# Mutating a nanobody against the putative esterase AF_2264

Target, the putative esterase AF_2264: MEKDLKRFFKRDRFAEFLGIELLEAGEGYAKSRMQISKEHLNGIGTVHGGAIFTLADFTFAVASNSHGKVTVAINADISFMNAAKEGALIAEAREISRNHKLGTYTVEIKNDNGKLVAIFQGLAYIKKKEIECSK

Starting nanobody: QVQLVESGGGLVQAGGSLRLSCAASGFDFDDYSFYWYRQAPGKEREWVAAIYDGNGRTEYADSVKGRFTISRDNAKNTVYLQMNSLKPEDTAVYYCYVYVKDEYWGQGTQVTVSA

Computed backbone of the complex, before any changes:
């Protein structure tokens, strides 16, 4: 199951472009890491909010799809708490609630020192179709 | 038990080359991404290079781009850092890093580049 999720989400070319690594995936949970590089920085030298959002959104997508059904985002909200400029960012997605149609998730984004950089809330719609993993 | 053991450090003159190795054991090597970091005396540890799982995409810090090459040999469970055109500012302890349910660091290998 974890291997199948990792294989499926390696298809995300945008996450790959940003250097996002999926560290852990389980039912309703995911953890990802992004090594900060110059390409992530905005014009004032801090990590671009869009890069942080992409890290959070990717981790949310893994967590919400971790139950085996195709699951798509229908709402996402992010609050940026502290700037980041070097080191790595760690995102942890946790399922808050799930029924047969909807799932809600929180993603915390922290730096290497455990300081909260951002918090993300996602709402996902669960489709009837199963995730198909190819070799 | 996850282990990372670096080797290949030493003393070299500016302009020279070294090849660092990181031997990994205790986990399924092929499934994980590896990073090199370095730490000069009195400075914070800094990222140097990454090699991602899958097809082995690589990424480098600006300060080493074009001079350093990270690679992996999955048959030997080993990650390499080829360091060319070395400069005195490359002097540091070099660390290998992997995440396998937790962070793991090697013991480090000293690289000293003399003028």
């Amino acid at each position: 199951m974890e291997k199948d999720l990792k294989r499926f989400f390696k298809r995300d070319r945008f996450a790959e472009f940003l250097g996002i690594e999926l560290l852990e995936a389980g039912e309703g949970y995911a953890k990802s890491r992004m090594q900060i590089s110059k390409e992530h920085l905005n014009g004032i030298g801090t990590v671009h909010g869009g890069a942080i959002f992409t890290l959070a959104d990717f981790t949310f997508a893994v967590a919400s799809n971790s139950h085996g059904k195709v699951t798509v985002a229908i709402n996402a909200d992010i609050s940026f708490m502290n700037a980041a400029k070097e080191g790595a960012l760690i995102a942890e997605a946790r399922e808050i609630s799930r029924n047969h149609k909807l799932g809600t998730y929180t993603v915390e984004i922290k730096n290497d020192n455990g300081k909260l950089v951002a918090i993300f809330q996602g709402l996902a719609y669960i489709k009837k179709k199963e995730i198909e993993c190819s070799k | 038990q996850v282990q990372l053991v670096e080797s290949g450090g030493g003393l070299v003159q500016a302009g020279g080359s070294l090849r660092l190795s990181c031997a990994a054991s205790g986990f399924d090597f092929d499934d994980y991404s590896f990073y090199w970091y370095r730490q000069a005396p009195g400075k914070e540890r800094e990222w140097v290079a990454a090699i991602y799982d899958g097809n082995g995409r690589t990424e480098y810090a600006d300060s080493v781009k074009g001079r350093f090459t990270i690679s992996r040999d999955n048959a030997k469970n080993t990650v390499y850092l080829q360091m060319n055109s070395l400069k005195p500012e490359d002097t540091a302890v070099y660390y290998c890093y992997v995440y396998v349910k937790d962070e793991y660091w090697g013991q480090g290998t000293q690289v000293t580049v003399s003028a």

The site spans helices and strands and is rich in charged side chains. In the starting complex, the target's strand residues Glu21, Leu23, Glu24, Lys31, Arg33 and Gln35 meet the binder's CDR1 and CDR3 loops and part of its framework. On the target's helices, Lys3 meets CDR1, while Lys10 and Glu16 meet CDR2.

All structures and effects on binding described here are computed rather than measured. Residues are numbered sequentially along each chain, without an antibody numbering scheme. Each mutant is compared with its parent, the best design up to that point.

## Tyr35Phe and Asp53Asn

Q: What happens when the binder loses a hydroxyl in CDR1 and a charge in CDR2?

A: Predicted affinity is far lower, and the parent stays. Tyr35 hydrogen-bonds to target Glu21 and Arg33, and Asp53 forms a salt bridge with target Lys10. Phenylalanine cannot make those hydrogen bonds, nor asparagine the salt bridge, and the mutant cannot be placed reliably on the target. Either loss could be responsible.

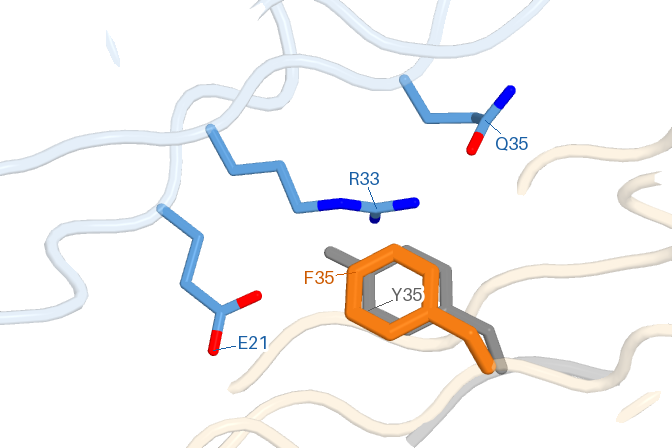
Tyr35Phe beside target Glu21, Arg33 and Gln35, with the old side chain gray, the new one orange and target residues blue. The close-ups each come from a single predicted structure, whose polar contacts are dashed; some don't hold up in repeat predictions, and the text doesn't count them.

## Asp53Trp and Tyr99Gln

Q: How does the binder fare with a ring added to CDR2 and one removed from CDR3?

A: The pair is predicted to impair binding severely and is dropped. Tyr99 lies against target Leu23 and Glu24 and hydrogen-bonds to Glu24 and Lys31. Glutamine lacks its flat packing surface, while tryptophan at 53 cannot form the salt bridge to target Lys10. No convincing complex emerges, and the two effects cannot be separated.

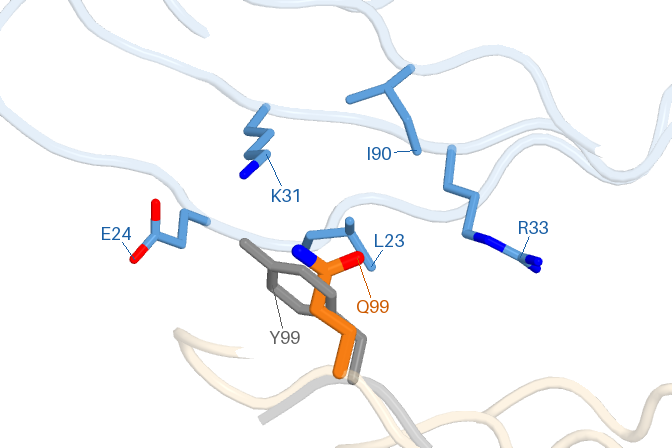
Tyr99Gln among target Leu23, Glu24 and Lys31.

## Tyr52Thr and Lys101Gly

Q: What is the effect of smaller residues at binder positions 52 and 101?

A: Predicted binding is essentially unchanged, so the parent is kept. Thr52 gives up the tyrosine's contact with target Gly19, and position 101 only grazes target Glu24 either way. The binder shifts, losing contacts with target Lys3, Glu21 and Gln35, while its framework residues Tyr37 and Glu44 gain hydrogen bonds to target Asp112 and Asn113. The gains may offset the losses.

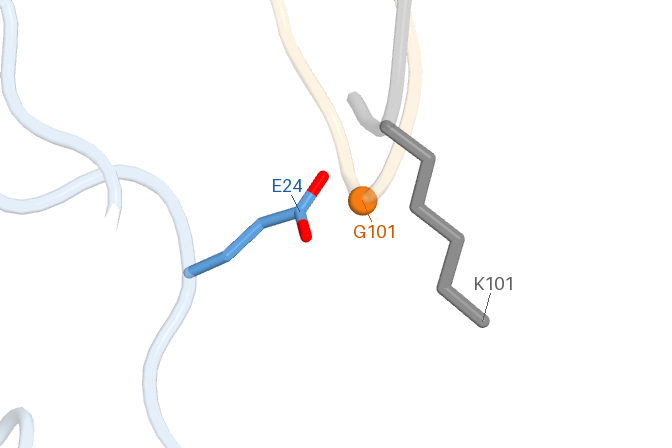
Lys101Gly near target Glu24.

## Tyr32Arg and Lys101Arg

Q: What does arginine do at binder positions 32 in CDR1 and 101 in CDR3?

A: These mutations are predicted to improve binding, and the mutant becomes the parent. The contacts do not explain why. Tyr32 has no stable partner, Arg32 sits near the similarly charged target Lys6, and Arg101 brushes target Glu24 as the lysine does. Binder Asp31 and Asp53 even lose their salt bridges to target Lys3 and Lys10.

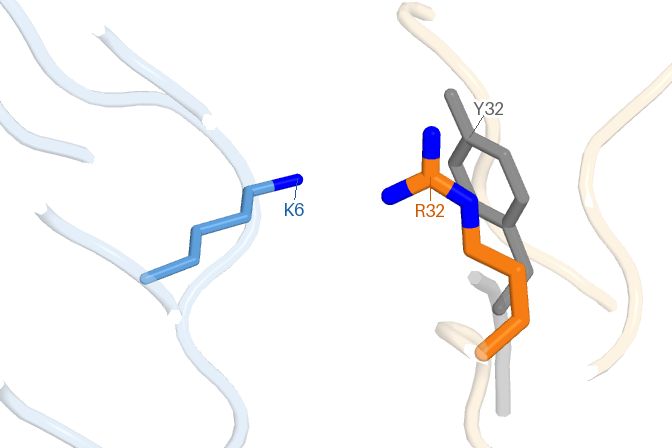
Tyr32Arg near target Lys6.

## Ser33Lys and Arg57Lys

Q: How does the binder respond to lysines at 33 in CDR1 and 57 in CDR2?

A: Predicted binding is sharply reduced, and neither mutation is kept. In the parent, Ser33 rests against target Glu21 and Arg57 against target Phe17, whereas the mutant has no dependable bound structure. Lysine might complement Glu21 in charge yet be too long for serine's place, and at 57 it lacks arginine's flat guanidinium group.

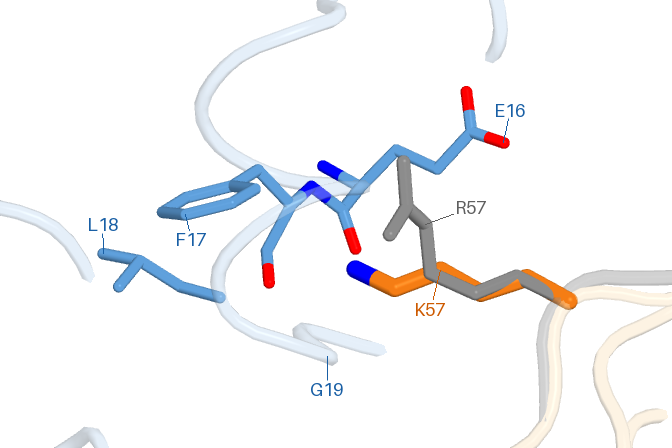
Arg57Lys, overlaid on the parent's pose, with target Glu16, Phe17, Leu18 and Gly19.

## Asp31Ala and Asp53Arg

Q: What follows from neutralizing one binder aspartate and reversing the charge of another?

A: The combination is predicted to be strongly deleterious, so the parent stands. Asp31 makes only glancing contact with target Lys3 and Lys10, as Asp53 does with Lys10. The mutant's position on the target is unresolved. A more positive surface facing these lysines may be unfavorable, though neither mutation is isolated here.

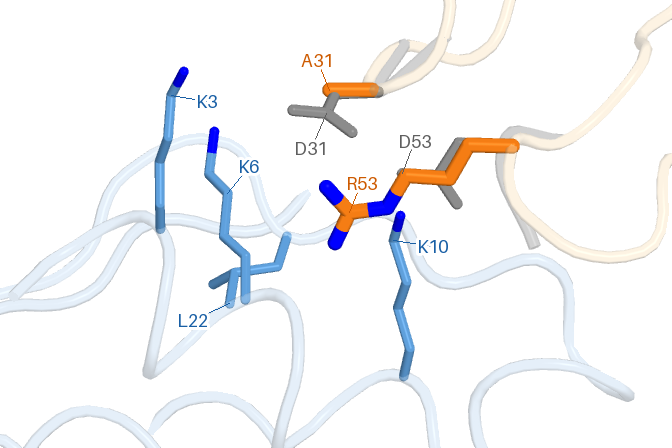
Asp31Ala and Asp53Arg, overlaid on the parent's pose, with target Lys3, Lys6, Lys10 and Leu22.

## Asp28Asn

Q: What happens when an acid in CDR1 becomes its amide?

A: Predicted affinity is much lower, and Asp28 is retained. This binder residue forms a salt bridge with target Lys3. Asparagine has nearly the same shape but no charge, and it leaves the model without a credible binding mode. Since this is the only mutation, the charge pairing probably matters.

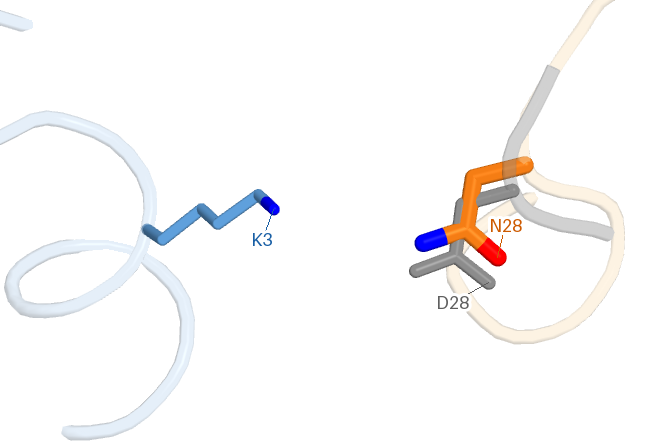
Asp28Asn beside target Lys3.

## Asp102Ser and Glu103Asp

Q: What comes of removing one CDR3 acid and shortening its neighbor?

A: The pair is predicted to be neutral and is not carried forward. Neither binder position holds a lasting contact with the target before or after mutation, which plausibly explains the tolerance.

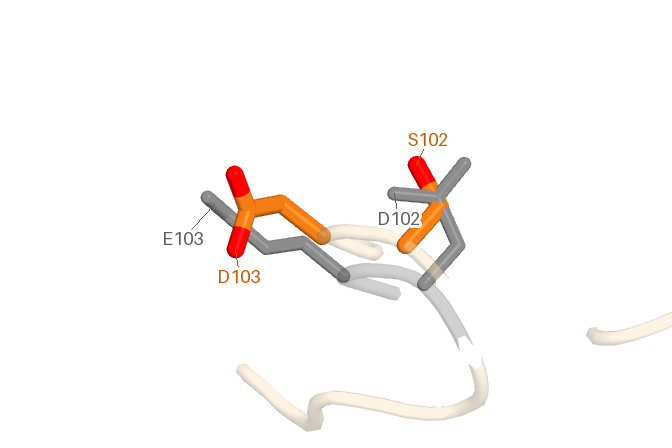
Asp102Ser and Glu103Asp, with no target residue close enough to draw.

## Asp53Ile

Q: How does a branched hydrophobic residue fare at binder position 53?

A: It is predicted to impair binding greatly, leaving the parent in place. Asp53 only skims target Lys10, yet the isoleucine mutant cannot be docked with any certainty. So faint a contact does not explain the drop. One possibility is that branching close to the backbone suits this part of CDR2 poorly.

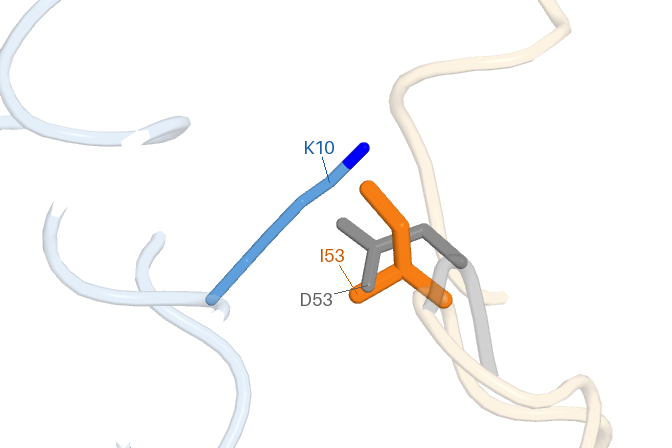
Asp53Ile near target Lys10.

## Arg101Ser

Q: What if the arginine at 101 in CDR3 becomes serine?

A: Predicted binding is greatly reduced, so Arg101 stays. It makes marginal contact with target Glu24, and the serine mutant yields no trustworthy complex. Lost electrostatic attraction is not a sufficient explanation, because glycine here is tolerated alongside Tyr52Thr in the starting design. The position's importance may depend on the surrounding sequence and pose.

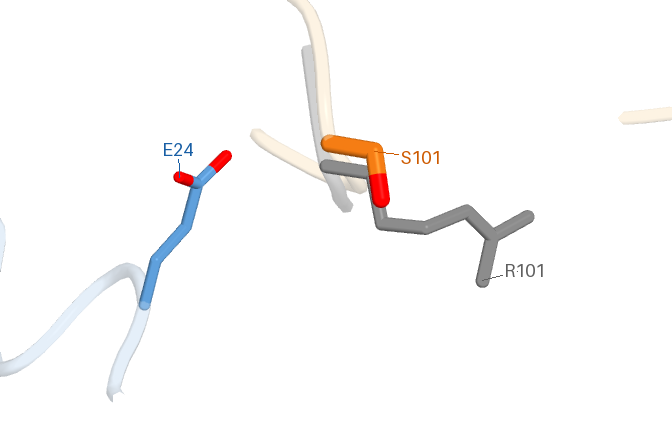
Arg101Ser near target Glu24.

## Gly54Val and Asn55Arg

Q: What do larger side chains do at these adjacent CDR2 positions?

A: Predicted affinity is higher, and both mutations pass into the new parent. Gly54 has no consistent contact, whereas Val54 packs against target Lys10 and Glu16. Arg55 replaces the asparagine's hydrogen bond to target Glu16 with a salt bridge and lies along target Arg13 despite their like charges. Added packing and charge pairing probably outweigh that repulsion, although each mutation's share is unknown.

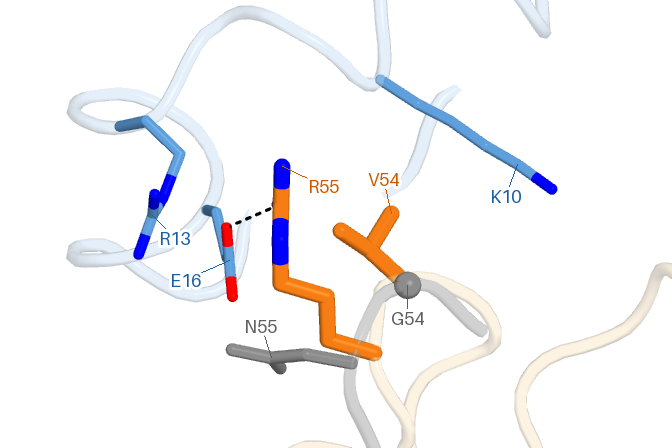
Gly54Val and Asn55Arg with target Lys10, Arg13 and Glu16.

## Arg57Met and Tyr99Arg

Q: What results when CDR2 loses an arginine and CDR3 gains one?

A: Together they are predicted to be highly deleterious, and both are discarded. Arg57 hydrogen-bonds to the backbone of target Glu16 and Phe17, which methionine's side chain cannot mimic. Arginine at 99 could attract target Glu24, but it removes the ring lying on target Leu23 and brings positive charge toward Lys31. With no reliable structure for the mutant, these remain possibilities.

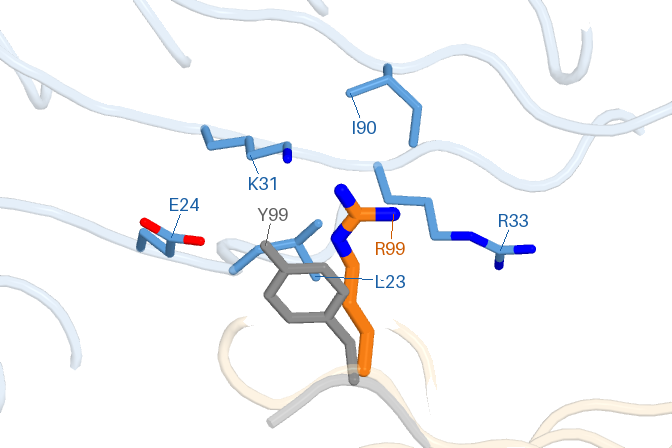
Tyr99Arg, overlaid on the parent's pose, with target Leu23, Glu24, Lys31 and Arg33.

## Arg55His

Q: How does histidine compare with arginine at binder position 55?

A: Predicted affinity is far lower with histidine, and the parent is retained. His55 still touches target Arg13 and both packs against and hydrogen-bonds to Glu16, but the salt bridge is gone. Relief from the like charge of Arg13 evidently does not compensate, which suggests that a charged partner for Glu16 is valuable.

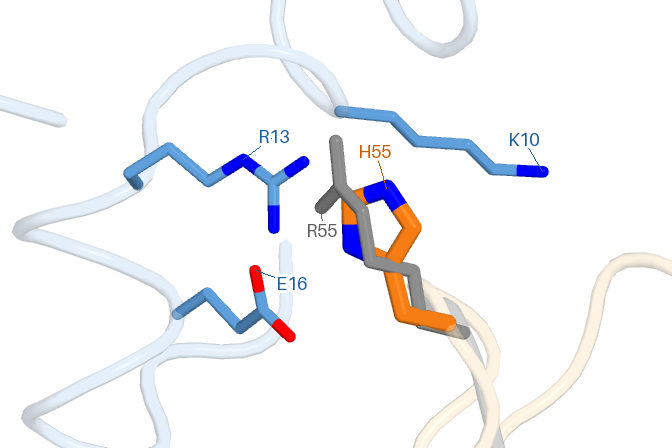
Arg55His with target Lys10, Arg13 and Glu16.

## Asp53Tyr

Q: What does tyrosine do at binder position 53?

A: It is predicted to be beneficial, and this mutant takes over as parent. Where aspartate hardly reaches target Lys10, tyrosine packs against both Lys10 and Glu21. Binder Ser33 also gains backbone and side-chain hydrogen bonds to Glu21, and binder Arg55 gains one to the backbone of Lys10. Given isoleucine's result, the ring's reach and shape probably count for more than hydrophobicity. Tryptophan appears only together with Tyr99Gln, so it cannot be judged alone.

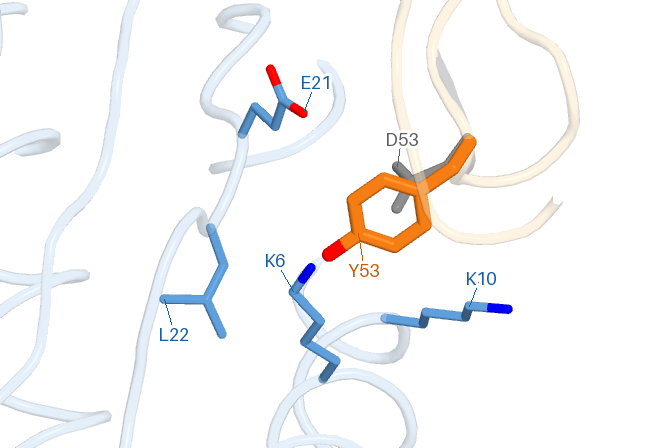
Asp53Tyr among target Lys6, Lys10, Glu21 and Leu22.

## Tyr35Phe and Tyr52Ile

Q: What happens when two binder tyrosines become purely hydrophobic residues?

A: Predicted binding is severely reduced, and the parent remains. Tyr35 hydrogen-bonds to target Glu21 and leans on Arg33, while Tyr52 covers target Gly19. The mutant finds no well-defined placement. Both mutants containing Tyr35Phe fare badly, which casts suspicion on the missing hydroxyl, but each carries a second mutation.

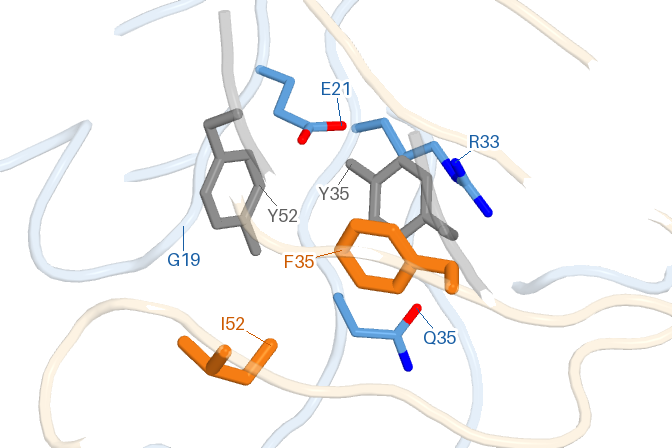
Tyr35Phe and Tyr52Ile with target Gly19, Glu21, Arg33 and Gln35.

## Tyr35Arg

Q: How does arginine fare at binder position 35, near target Glu21 and Arg33?

A: It is predicted to impair binding and is not adopted. Arg35 keeps the packing against target Arg33, now between like charges, and hydrogen-bonds to target Gln35 instead of Glu21. Binder Tyr37 loses its hydrogen bonds to Arg33 and Gln35, and binder Ser33 its backbone bond to Glu21. New contacts, including a salt bridge from binder Arg32 to target Glu2, apparently cannot make up for the disrupted network.

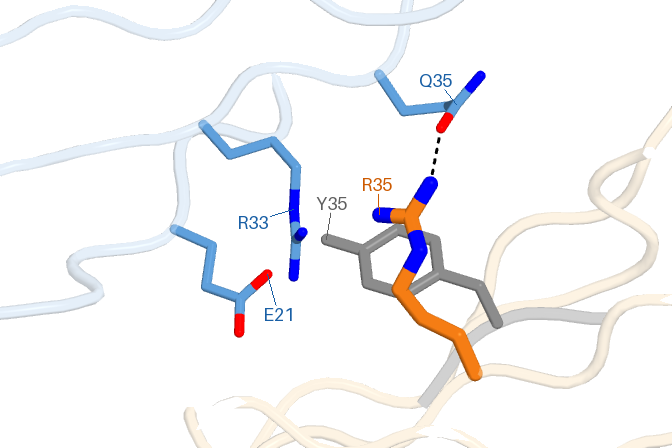
Tyr35Arg beside target Glu21, Arg33 and Gln35.

## Ser33Glu and Tyr99Gln

Q: What is the effect of an acid at binder position 33 with an amide at 99?

A: Predicted affinity is much lower, and neither mutation is kept. Ser33 hydrogen-bonds to target Glu21, so glutamate there would probably set two acids against each other. Glutamine at 99 removes the ring that contacts target Leu23, Glu24 and Lys31. The modelled complex is too uncertain to show which matters more.

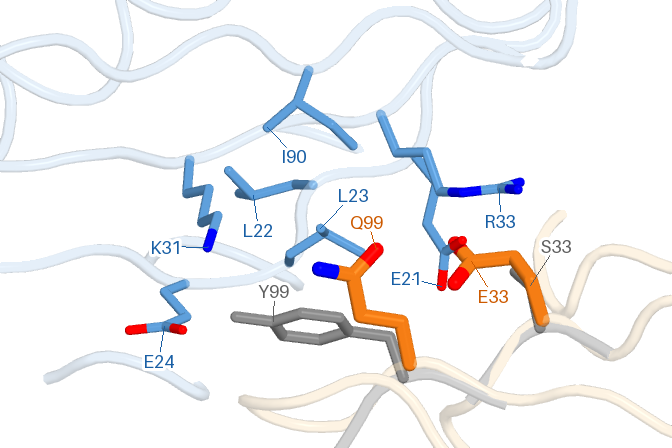
Ser33Glu and Tyr99Gln, overlaid on the parent's pose, with target Glu21, Leu23, Glu24 and Lys31.

## The final design and what the target wants

The best design carries Tyr32Arg, Asp53Tyr, Gly54Val, Asn55Arg and Lys101Arg. Its predicted binding is far better than that of the starting nanobody, and its interface is modelled with confidence.

Final nanobody: QVQLVESGGGLVQAGGSLRLSCAASGFDFDDRSFYWYRQAPGKEREWVAAIYYVRGRTEYADSVKGRFTISRDNAKNTVYLQMNSLKPEDTAVYYCYVYVRDEYWGQGTQVTVSA

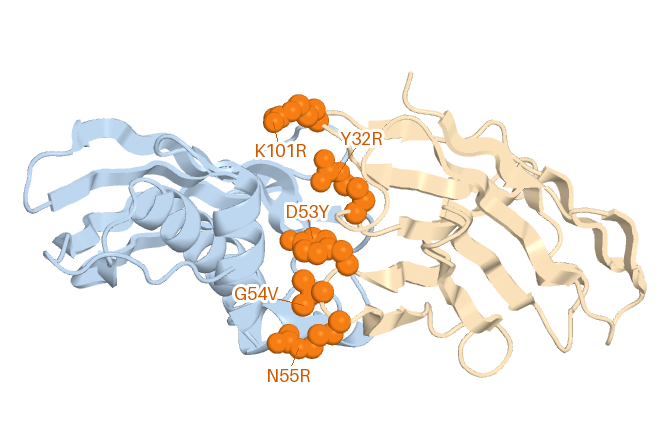
The whole final complex, with the target pale blue, the binder pale orange and side chains that differ from the start as orange spheres.

Against the target's helices, the predictions favor a CDR2 that combines packing with polar contacts. Tyr53 spans target Lys10 and Glu21, Val54 lies on Lys10 and Glu16, Arg55 pairs with Glu16, and Arg57 bonds to the backbone of Glu16 and Phe17.

Across the strands, they favor a small hydrogen-bonding residue and several tyrosines. Binder Ser33 and Tyr35 engage target Glu21, binder Tyr37 and Tyr97 engage target Arg33, and binder Tyr99 covers target Leu23, Glu24 and Lys31. Support for these comes mostly from contacts and double mutants. In the framework, the untested Trp47 rests on target Gln35 and Ser37, and Asp62 pairs with target Lys38.

The predictions also favor an acid at binder position 28, facing target Lys3, and arginine at 101, which in the final model forms salt bridges with target Glu2 and Glu24. Individually, they disfavor asparagine at binder position 28, arginine at 35, isoleucine at 53, histidine at 55 and serine at 101. Less directly, they argue against long charged residues at 33, removing the hydroxyl at 35 and removing the ring at 99.